Designing an antibody against a DUF6894 family protein

The target is a DUF6894 family protein from Methylobacterium planeticum, or possibly one domain of it. The binder is an antibody Fv with a heavy chain (HC) and a light chain (LC), each numbered sequentially.

Target sequence: MPRYYFDLYAGGRTIRDDCGTELPDLKQAGERAIGALADHAQASSPNAPFAGSVTVRDADGGKLMTADMLLRSERRQA

Starting design: VH: QVQLVQSGAEVKKPGASVKVSCKASGYTFTSHSVHWVRQAPGQGLEYMGWIYPKDGETNYAQKFQGRVTMTRDTSISTVYMEVRRLRSDDTAVYYCATGSAKPKVWGQGTLVTVSS VL: DIVMTQSPSSLSASVGDRVTITCRASQNIYNALHWYQHEPGKAPKLLIYAASNLAGGVTSRFSGSGSGTDFTLTISTLQPEDFATYYCLQMYEFPYTFGGGTKVDIK

Folding the sequences together gives this model.
């Protein structure tokens, strides 16, 4: 089972993943990256704008994918 | 130095089984998947599946599901790949390769010939 | 299954030539594309991983580019030891699939 590393970039900070996670393939790693971004956005400021990304790396440091998230709230008027 | 050494060539009849061994050295055997790839004569490379030696988990391409079994013996750092109910179109060179995210270091290959 | 289409299937070239080989994926595979060199009678050899990273011990004459669906392997100055068959491998989604291969022959 491949091991993938998830580096988070948000709020002008980088959180490098030195442990990694074993997942069946990159498609599932991508789903996990999106989930991690959503979780971080909630924990940081759930009612404020959020911009962040996760880079998924392989065990040799190859960048396989980047997931980006932009969250903005919009007030709707009836 | 990471090295994979495979068992020798085999000649089998249709309907028989073959079990190819792949002995690993030079790295932590339980930390990296072992991939199996074959090449039939005059054909390209074909990915078969992987085994994770730490827990023995496997994943097989659907073409091989039900006929291929991969196992490991962590005490001797060896994986095994068995193909049952052999057909003439299973004639191929079979390779093992190690690497967490992709095949990186390859064994020398094992020729399996299936003939009546 | 993700289909990997390699072009050309074969080519003839001279020592010193620049050689370009392409792979096209049937869907977005991001950078989960690896390149292998295979000489008959030898084990395959990893050249490029994650689309553009040179594998350890591989000469810098090899380079990879592309992302998403279109990928290129380039040999800048062909040498006698480079006459082989080259394969791309996608590892985005199981089952992992190779391209059909590109045989590079001496002209």
């Amino acid at each position: 089972m491949p091991r993938y590393y998830f580096d988070l970039y948000a709020g002008g900070r980088t959180i490098r993943d030195d442990c990694g996670t074993e997942l069946p393939d990159l498609k599932q790693a991508g789903e996990r990256a999106i989930g991690a971004l959503a979780d971080h956005a909630q924990a940081s400021s759930p009612n404020a704008p959020f911009a962040g990304s996760v880079t998924v790396r392989d065990a040799d440091g190859g960048k396989l994918m980047t997931a980006d998230m932009l969250l903005r709230s919009e007030r709707r008027q009836a | 130095q990471v090295q994979l050494v495979q068992s020798g060539a085999e000649v089998k009849k249709p309907g028989a089984s073959v079990k190819v061994s792949c002995k690993a050295s030079g790295y932590t055997f339980t930390s990296h998947s072992v991939h199996w790839v074959r090449q039939a004569p005059g054909q390209g490379l074909e990915y078969m599946g992987w085994i994770y030696p730490k827990d023995g988990e496997t994943n097989y391409a659907q073409k091989f599901q039900g006929r291929v079994t991969m196992t490991r013996d962590t005490s001797i750092s060896t994986v095994y790949m068995e193909v049952r109910r052999l057909r003439s179109d299973d004639t191929a060179v079979y390779y093992c390769a190690t690497g967490s995210a992709k095949p990186k270091v390859w064994g020398q290959g094992t020729l399996v010939t299936v003939s009546s | 299954d993700i289909v990997m289409t390699q072009s050309p299937s074969s080519l003839s070239a001279s020592v010193g030539d620049r050689v370009t080989i392409t792979c096209r994926a049937s869907q977005n595979i991001y950078n989960a594309l690896h390149w292998y060199q295979h000489e008959p009678g030898k084990a395959p050899k990893l050249l490029i991983y994650a689309a553009s990273n040179l594998a350890g011990g591989v000469t810098s004459r090899f380079s990879g580019s592309g992302s998403g669906t279109d990928f290129t392997l380039t040999i800048s100055t062909l040498q006698p030891e480079d006459f082989a068959t080259y394969y791309c491998l996608q590892m985005y989604e199981f089952p992992y699939t190779f391209g059909g291969g590109t045989k590079v022959d001496i002209k």

The site spans the target's N-terminus (Met1 to Tyr4), a loop and helix start (Glu22 to Lys27), and a loop leading into a strand (Asp58 to Met65). All structures and binding effects here are computed estimates that await experimental confirmation. Each step tests a mutation against the current lead, initially the starting design.

Step 1. Does LC Y92V improve affinity for the target? Prediction: No, affinity drops. In CDR-L3, Tyr92 rests against target Leu26, Lys27 and Met65 and forms backbone hydrogen bonds with the first two. With valine the complex cannot be modelled reliably, perhaps because the short side chain covers too little of this surface.

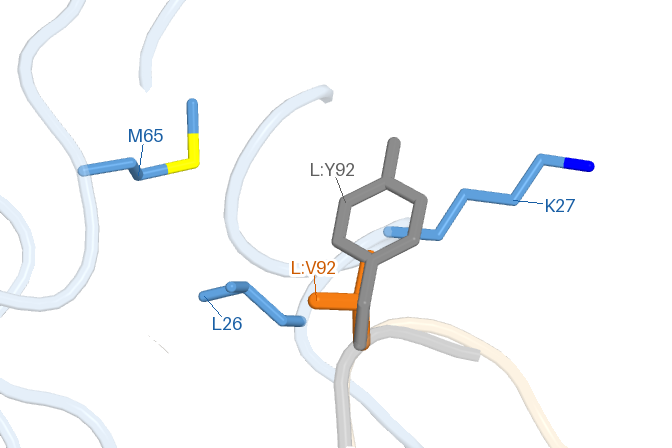
LC Y92V beside target Leu26, Lys27 and Met65, with the old side chain gray, the new one orange and target residues blue. Each close-up shows one of several predicted models, with close polar atoms joined by dashes; the discussion ignores those that don't recur across predictions.

Step 2. Does HC K104T make this a weaker binder? Prediction: Yes, weaker. Lys104 in CDR-H3 forms a salt bridge with target Asp60. Threonine is short and neutral, so it cannot replace that pairing, and the binding mode becomes uncertain.

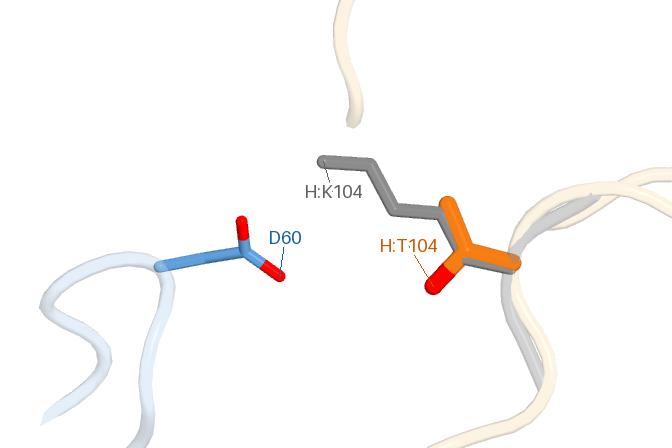
HC K104T laid onto the earlier design's pose, near target Asp60.

Step 3. Is there any binding penalty from HC Y52R? Prediction: None; it is a bonus. Tyr52 in CDR-H2 touches and hydrogen-bonds to target Glu22. Arginine makes a salt bridge there and also lies against target Met1, so a positive charge appears to suit this acidic spot. The variant becomes the current lead.

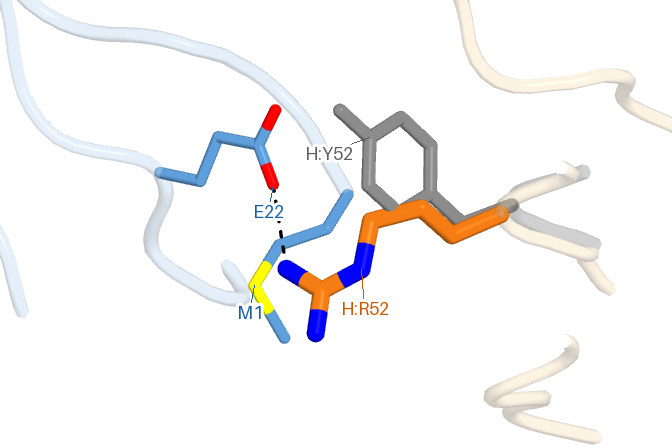
HC Y52R with target Met1 and Glu22.

Step 4. Should the LC A32Y variant bind worse than the current lead? Prediction: Yes, far worse. Ala32 in CDR-L1 only grazes target Leu26 and Leu64. The tyrosine variant finds no dependable placement, which suggests too little room for a ring.

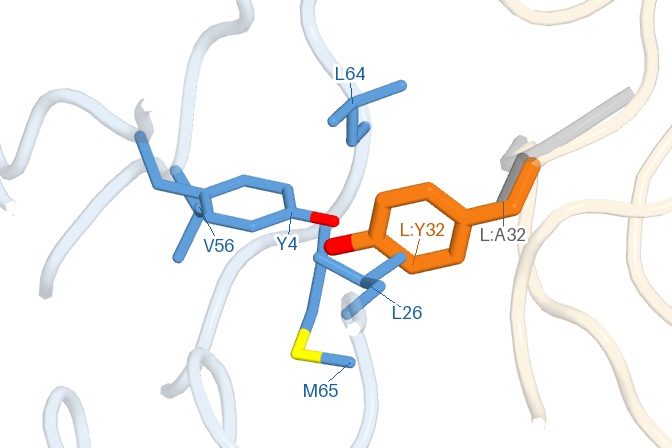
LC A32Y laid onto the earlier design's pose, among target Tyr4, Leu26, Val56, Leu64 and Met65.

Step 5. Would LC N31K be preferred for engaging the target? Prediction: No; the two bind about equally. Asn31 in CDR-L1 hydrogen-bonds to the backbone of target Lys63. Lysine gives that up but keeps the packing and backbone hydrogen bond with target Leu64, so the lost bond seems dispensable. The lead keeps Asn31.

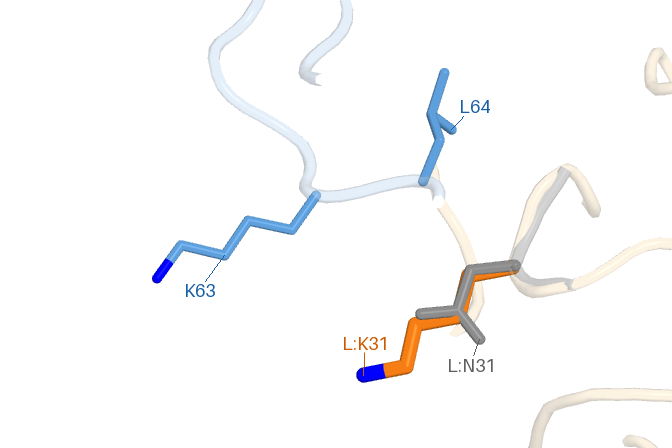
LC N31K with target Lys63 and Leu64.

Step 6. Would binding be better or worse after LC M91R? Prediction: Much worse. Met91 in CDR-L3 brushes target Pro2, Tyr4, Asp25 and Leu26. Arginine leaves the complex poorly defined, possibly because a long, charged group fits badly among these largely nonpolar neighbours.

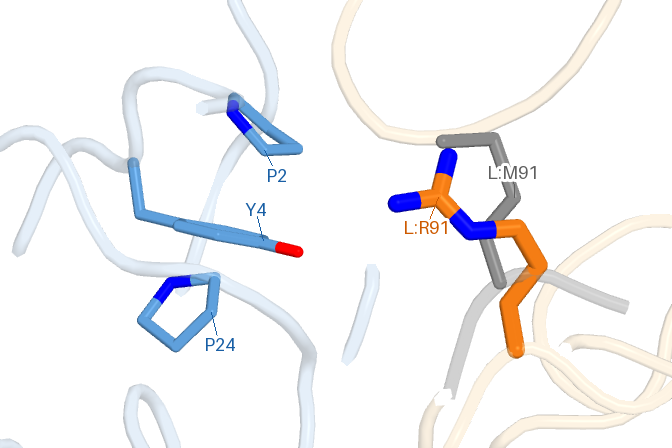
LC M91R near target Pro2, Tyr4 and Pro24.

Step 7. Can HC S100Y raise affinity? Prediction: No, affinity falls. Ser100 in CDR-H3 shares a backbone hydrogen bond with target Arg3. Tyrosine preserves it and adds contact with target Ala59, so the contacts do not explain the loss.

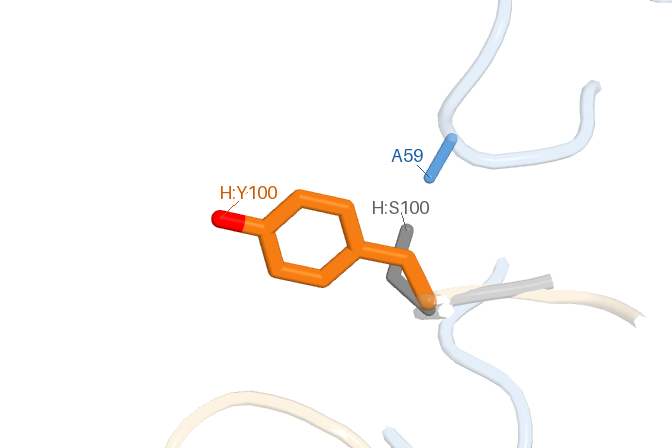
HC S100Y beside target Ala59.

Step 8. Does LC Y92V weaken binding now that HC Arg52 is present? Prediction: Yes, greatly. In this lead, Tyr92 still lies against target Leu26 and Lys27 and bonds to their backbone. Valine again gives no trustworthy complex, so the heavy-chain gain does not appear to compensate for the missing ring.

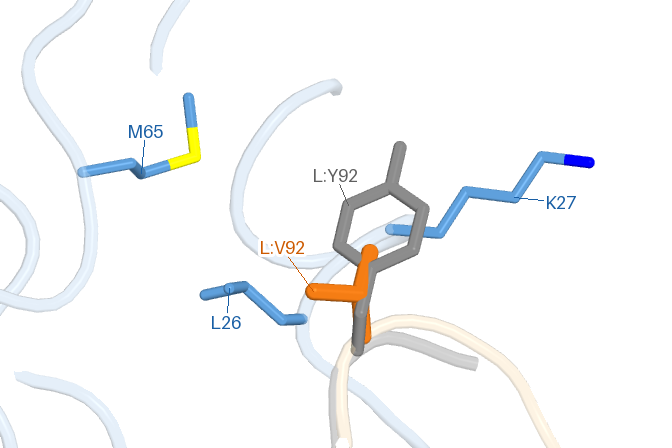
LC Y92V with target Leu26, Lys27 and Met65.

Step 9. Does LC A32T carry a binding penalty? Prediction: Yes, a large one. Threonine is only modestly bigger than alanine, yet it too unsettles the modelled complex. Alanine's light touch on target Leu26 and Leu64 may mark a tight space rather than a gap to fill.

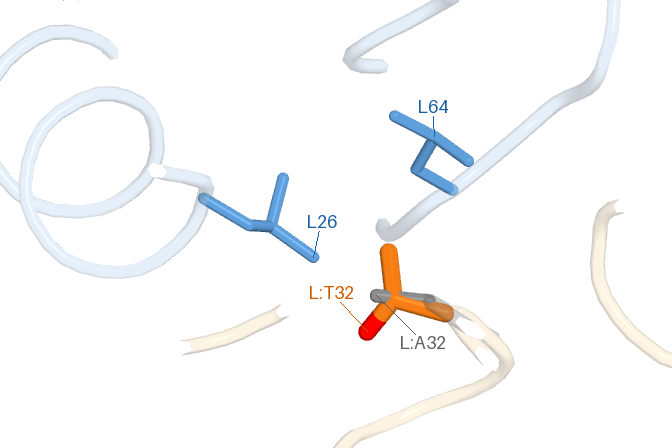
LC A32T with target Leu26 and Leu64.

Step 10. Should we expect HC K54R to bind worse than the current lead? Prediction: Yes, worse. Lys54 in CDR-H2 has no lasting contact with the target. Arginine reaches target Glu22 for a salt bridge but also approaches the positive target Arg3, and HC Ser100 loses its backbone bond to that residue. The repulsion and lost bond may outweigh the new pairing.

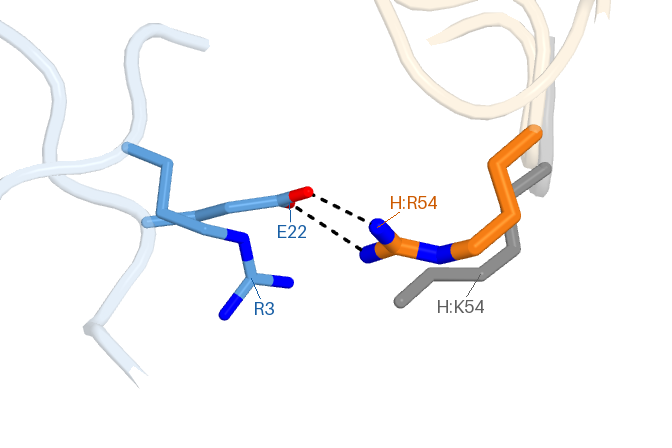
HC K54R with target Arg3 and Glu22.

Step 11. Is HC K104Y preferable to the current lead? Prediction: No, the lead binds far better. Tyrosine, like threonine, cannot make lysine's salt bridge to target Asp60, and no clear binding mode emerges. That both small and large neutral replacements lose points to the charge.

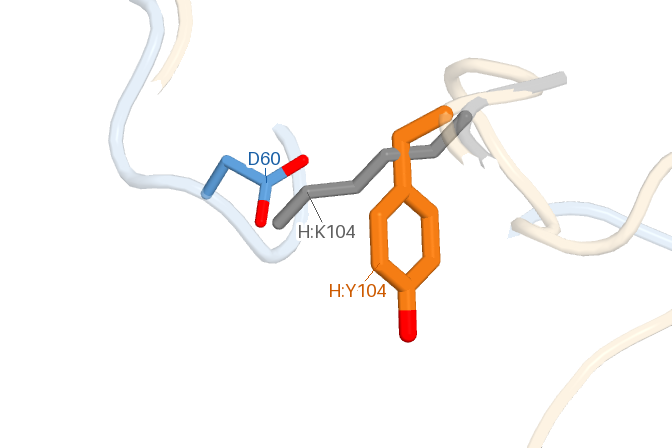
HC K104Y laid onto the earlier design's pose, near target Asp60.

Step 12. Does binding get better or worse with LC Y92F? Prediction: Neither; it stays similar. Phenylalanine retains tyrosine's packing and backbone bonds with target Leu26 and Lys27, while elsewhere HC Lys54 picks up a salt bridge to target Glu22. The hydroxyl seems unnecessary, though the lead keeps Tyr92.

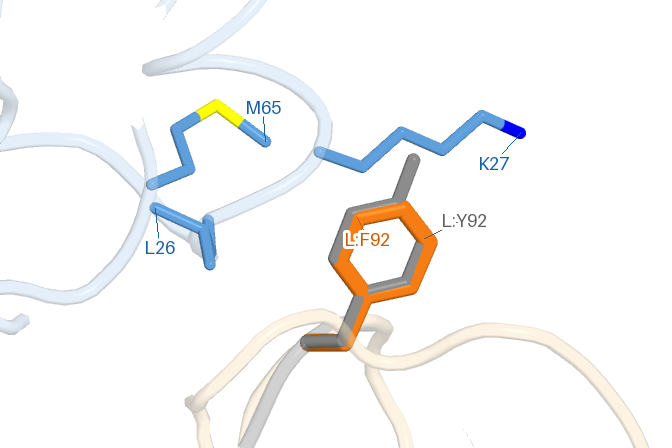
LC Y92F with target Leu26, Lys27 and Met65.

Step 13. Does affinity improve with LC Y92N? Prediction: No, it drops sharply. With a small polar amide replacing the ring against target Leu26 and Lys27, the complex is no longer modelled with confidence. Taken with valine and phenylalanine, this suggests that the position needs a broad aromatic face.

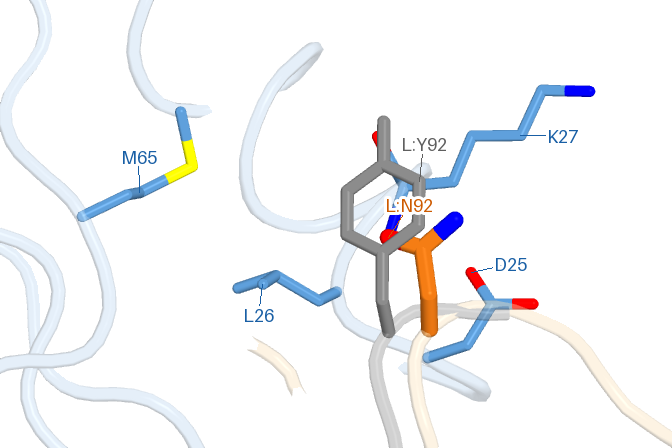
LC Y92N near target Asp25, Leu26, Lys27 and Met65.

Step 14. Does HC W50M make the antibody a weaker binder? Prediction: No, a stronger one. Trp50 in CDR-H2 contacts target Met1, whereas methionine reaches both Met1 and Pro2. HC Glu57 also settles against Met1 as HC Arg52 loses touch with it. A flexible nonpolar chain may fit the target's N-terminus better than a rigid ring. This becomes the current lead.

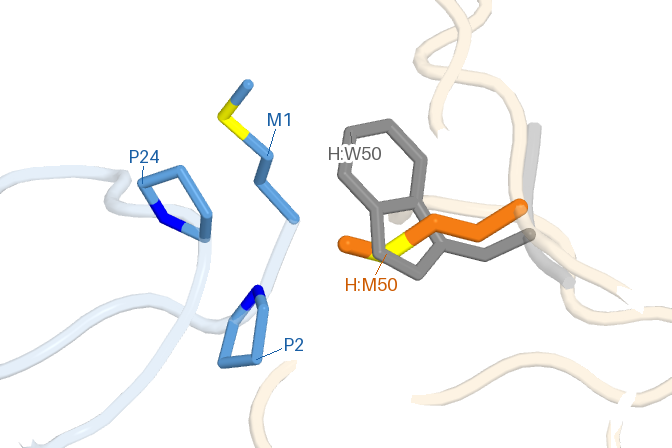
HC W50M with target Met1, Pro2 and Pro24.

Step 15. Is there any cost to binding from LC Y30I? Prediction: Yes, a heavy one. Tyr30 in CDR-L1 leans on target Met65, and isoleucine leaves the antibody's placement in doubt. Aromatic rings often pair well with methionine, and a shorter, branched chain may not reproduce that fit.

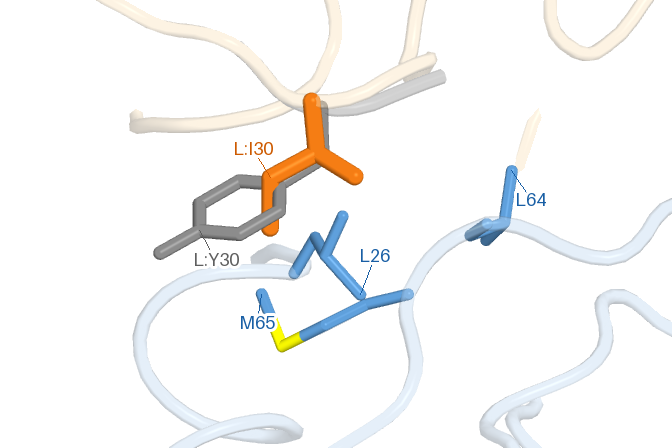
LC Y30I laid onto the earlier design's pose, near target Leu26, Leu64 and Met65.

Step 16. Should HC A101Y bind worse than the current lead? Prediction: Yes, much worse. Ala101 in CDR-H3 nestles against target Asp58 and Ala59. Tyrosine yields no reliable complex, probably because its bulk crowds that loop.

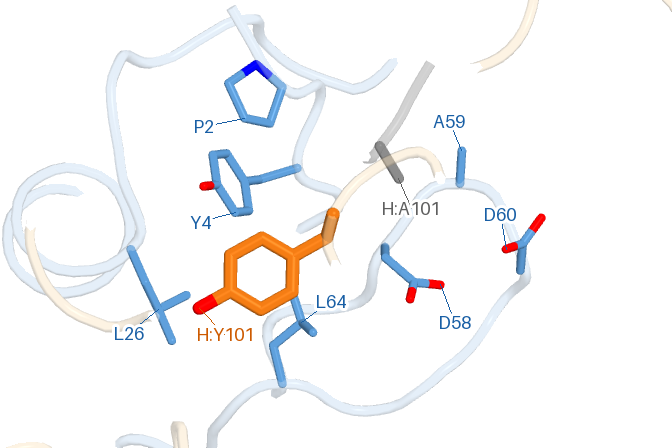
HC A101Y among target Pro2, Tyr4, Leu26, Asp58, Ala59, Asp60 and Leu64.

Step 17. Would LC A32F be the better choice for engaging the target? Prediction: No, the current lead binds far better. Ala32 now sits against target Leu26, and phenylalanine makes the binding mode uncertain. Since polar and nonpolar replacements both lose, size is the likeliest cause.

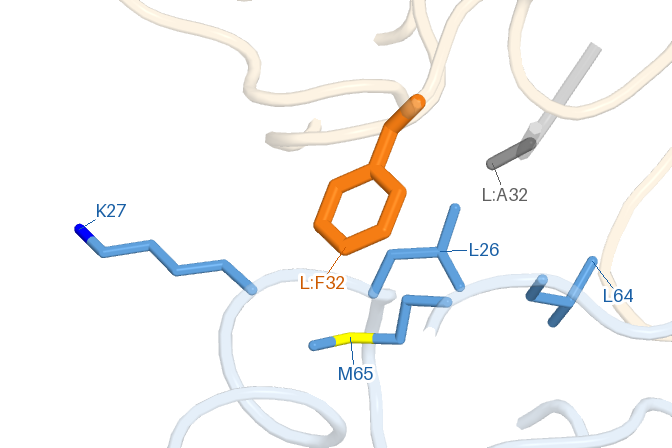
LC A32F near target Leu26, Lys27, Leu64 and Met65.

Step 18. Would the antibody bind better or worse after HC K102R? Prediction: Better. Lys102 in CDR-H3 forms salt bridges with target Asp58 and Asp60. Arginine keeps them, while HC Ala101 loses contact with target Ala59. The contacts alone do not explain the gain, though arginine's broad charged group may span the aspartates more comfortably. The mutation is kept.

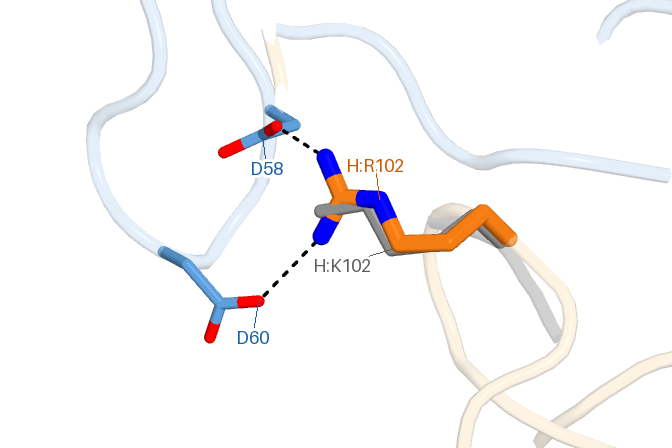
HC K102R with target Asp58 and Asp60.

The best design overall carries HC W50M+Y52R+K102R with an unchanged LC. It is predicted to bind far better than the starting design, through a confidently modelled interface.

Final design: VH: QVQLVQSGAEVKKPGASVKVSCKASGYTFTSHSVHWVRQAPGQGLEYMGMIRPKDGETNYAQKFQGRVTMTRDTSISTVYMEVRRLRSDDTAVYYCATGSARPKVWGQGTLVTVSS VL: DIVMTQSPSSLSASVGDRVTITCRASQNIYNALHWYQHEPGKAPKLLIYAASNLAGGVTSRFSGSGSGTDFTLTISTLQPEDFATYYCLQMYEFPYTFGGGTKVDIK

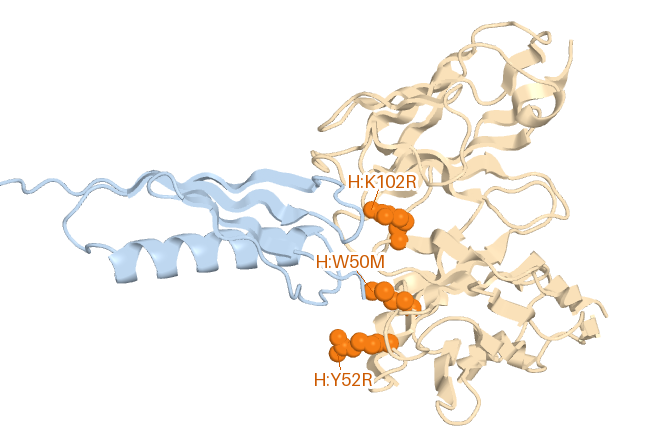
The whole final complex, with the target pale blue, the binder pale orange and side chains that differ from the start as orange spheres.

What does this target want from a binder? The predictions favor positive charge aimed at its acidic residues: arginine at HC 52 for target Glu22, and at HC 102 for target Asp58 and Asp60. They also favor keeping HC Lys104, although its salt bridge is not among the final model's contacts. Around target Met1 and Pro2, they favor flexible methionine at HC 50.

On the light chain, they favor tyrosine or phenylalanine at LC 92 against target Leu26 and Lys27, tyrosine at LC 30 against target Met65, and methionine over arginine at LC 91. LC 31 accepts asparagine or lysine. The predictions argue against enlarging LC Ala32, putting tyrosine at HC 100 or 101, or placing arginine at HC 54, where it comes close to target Arg3.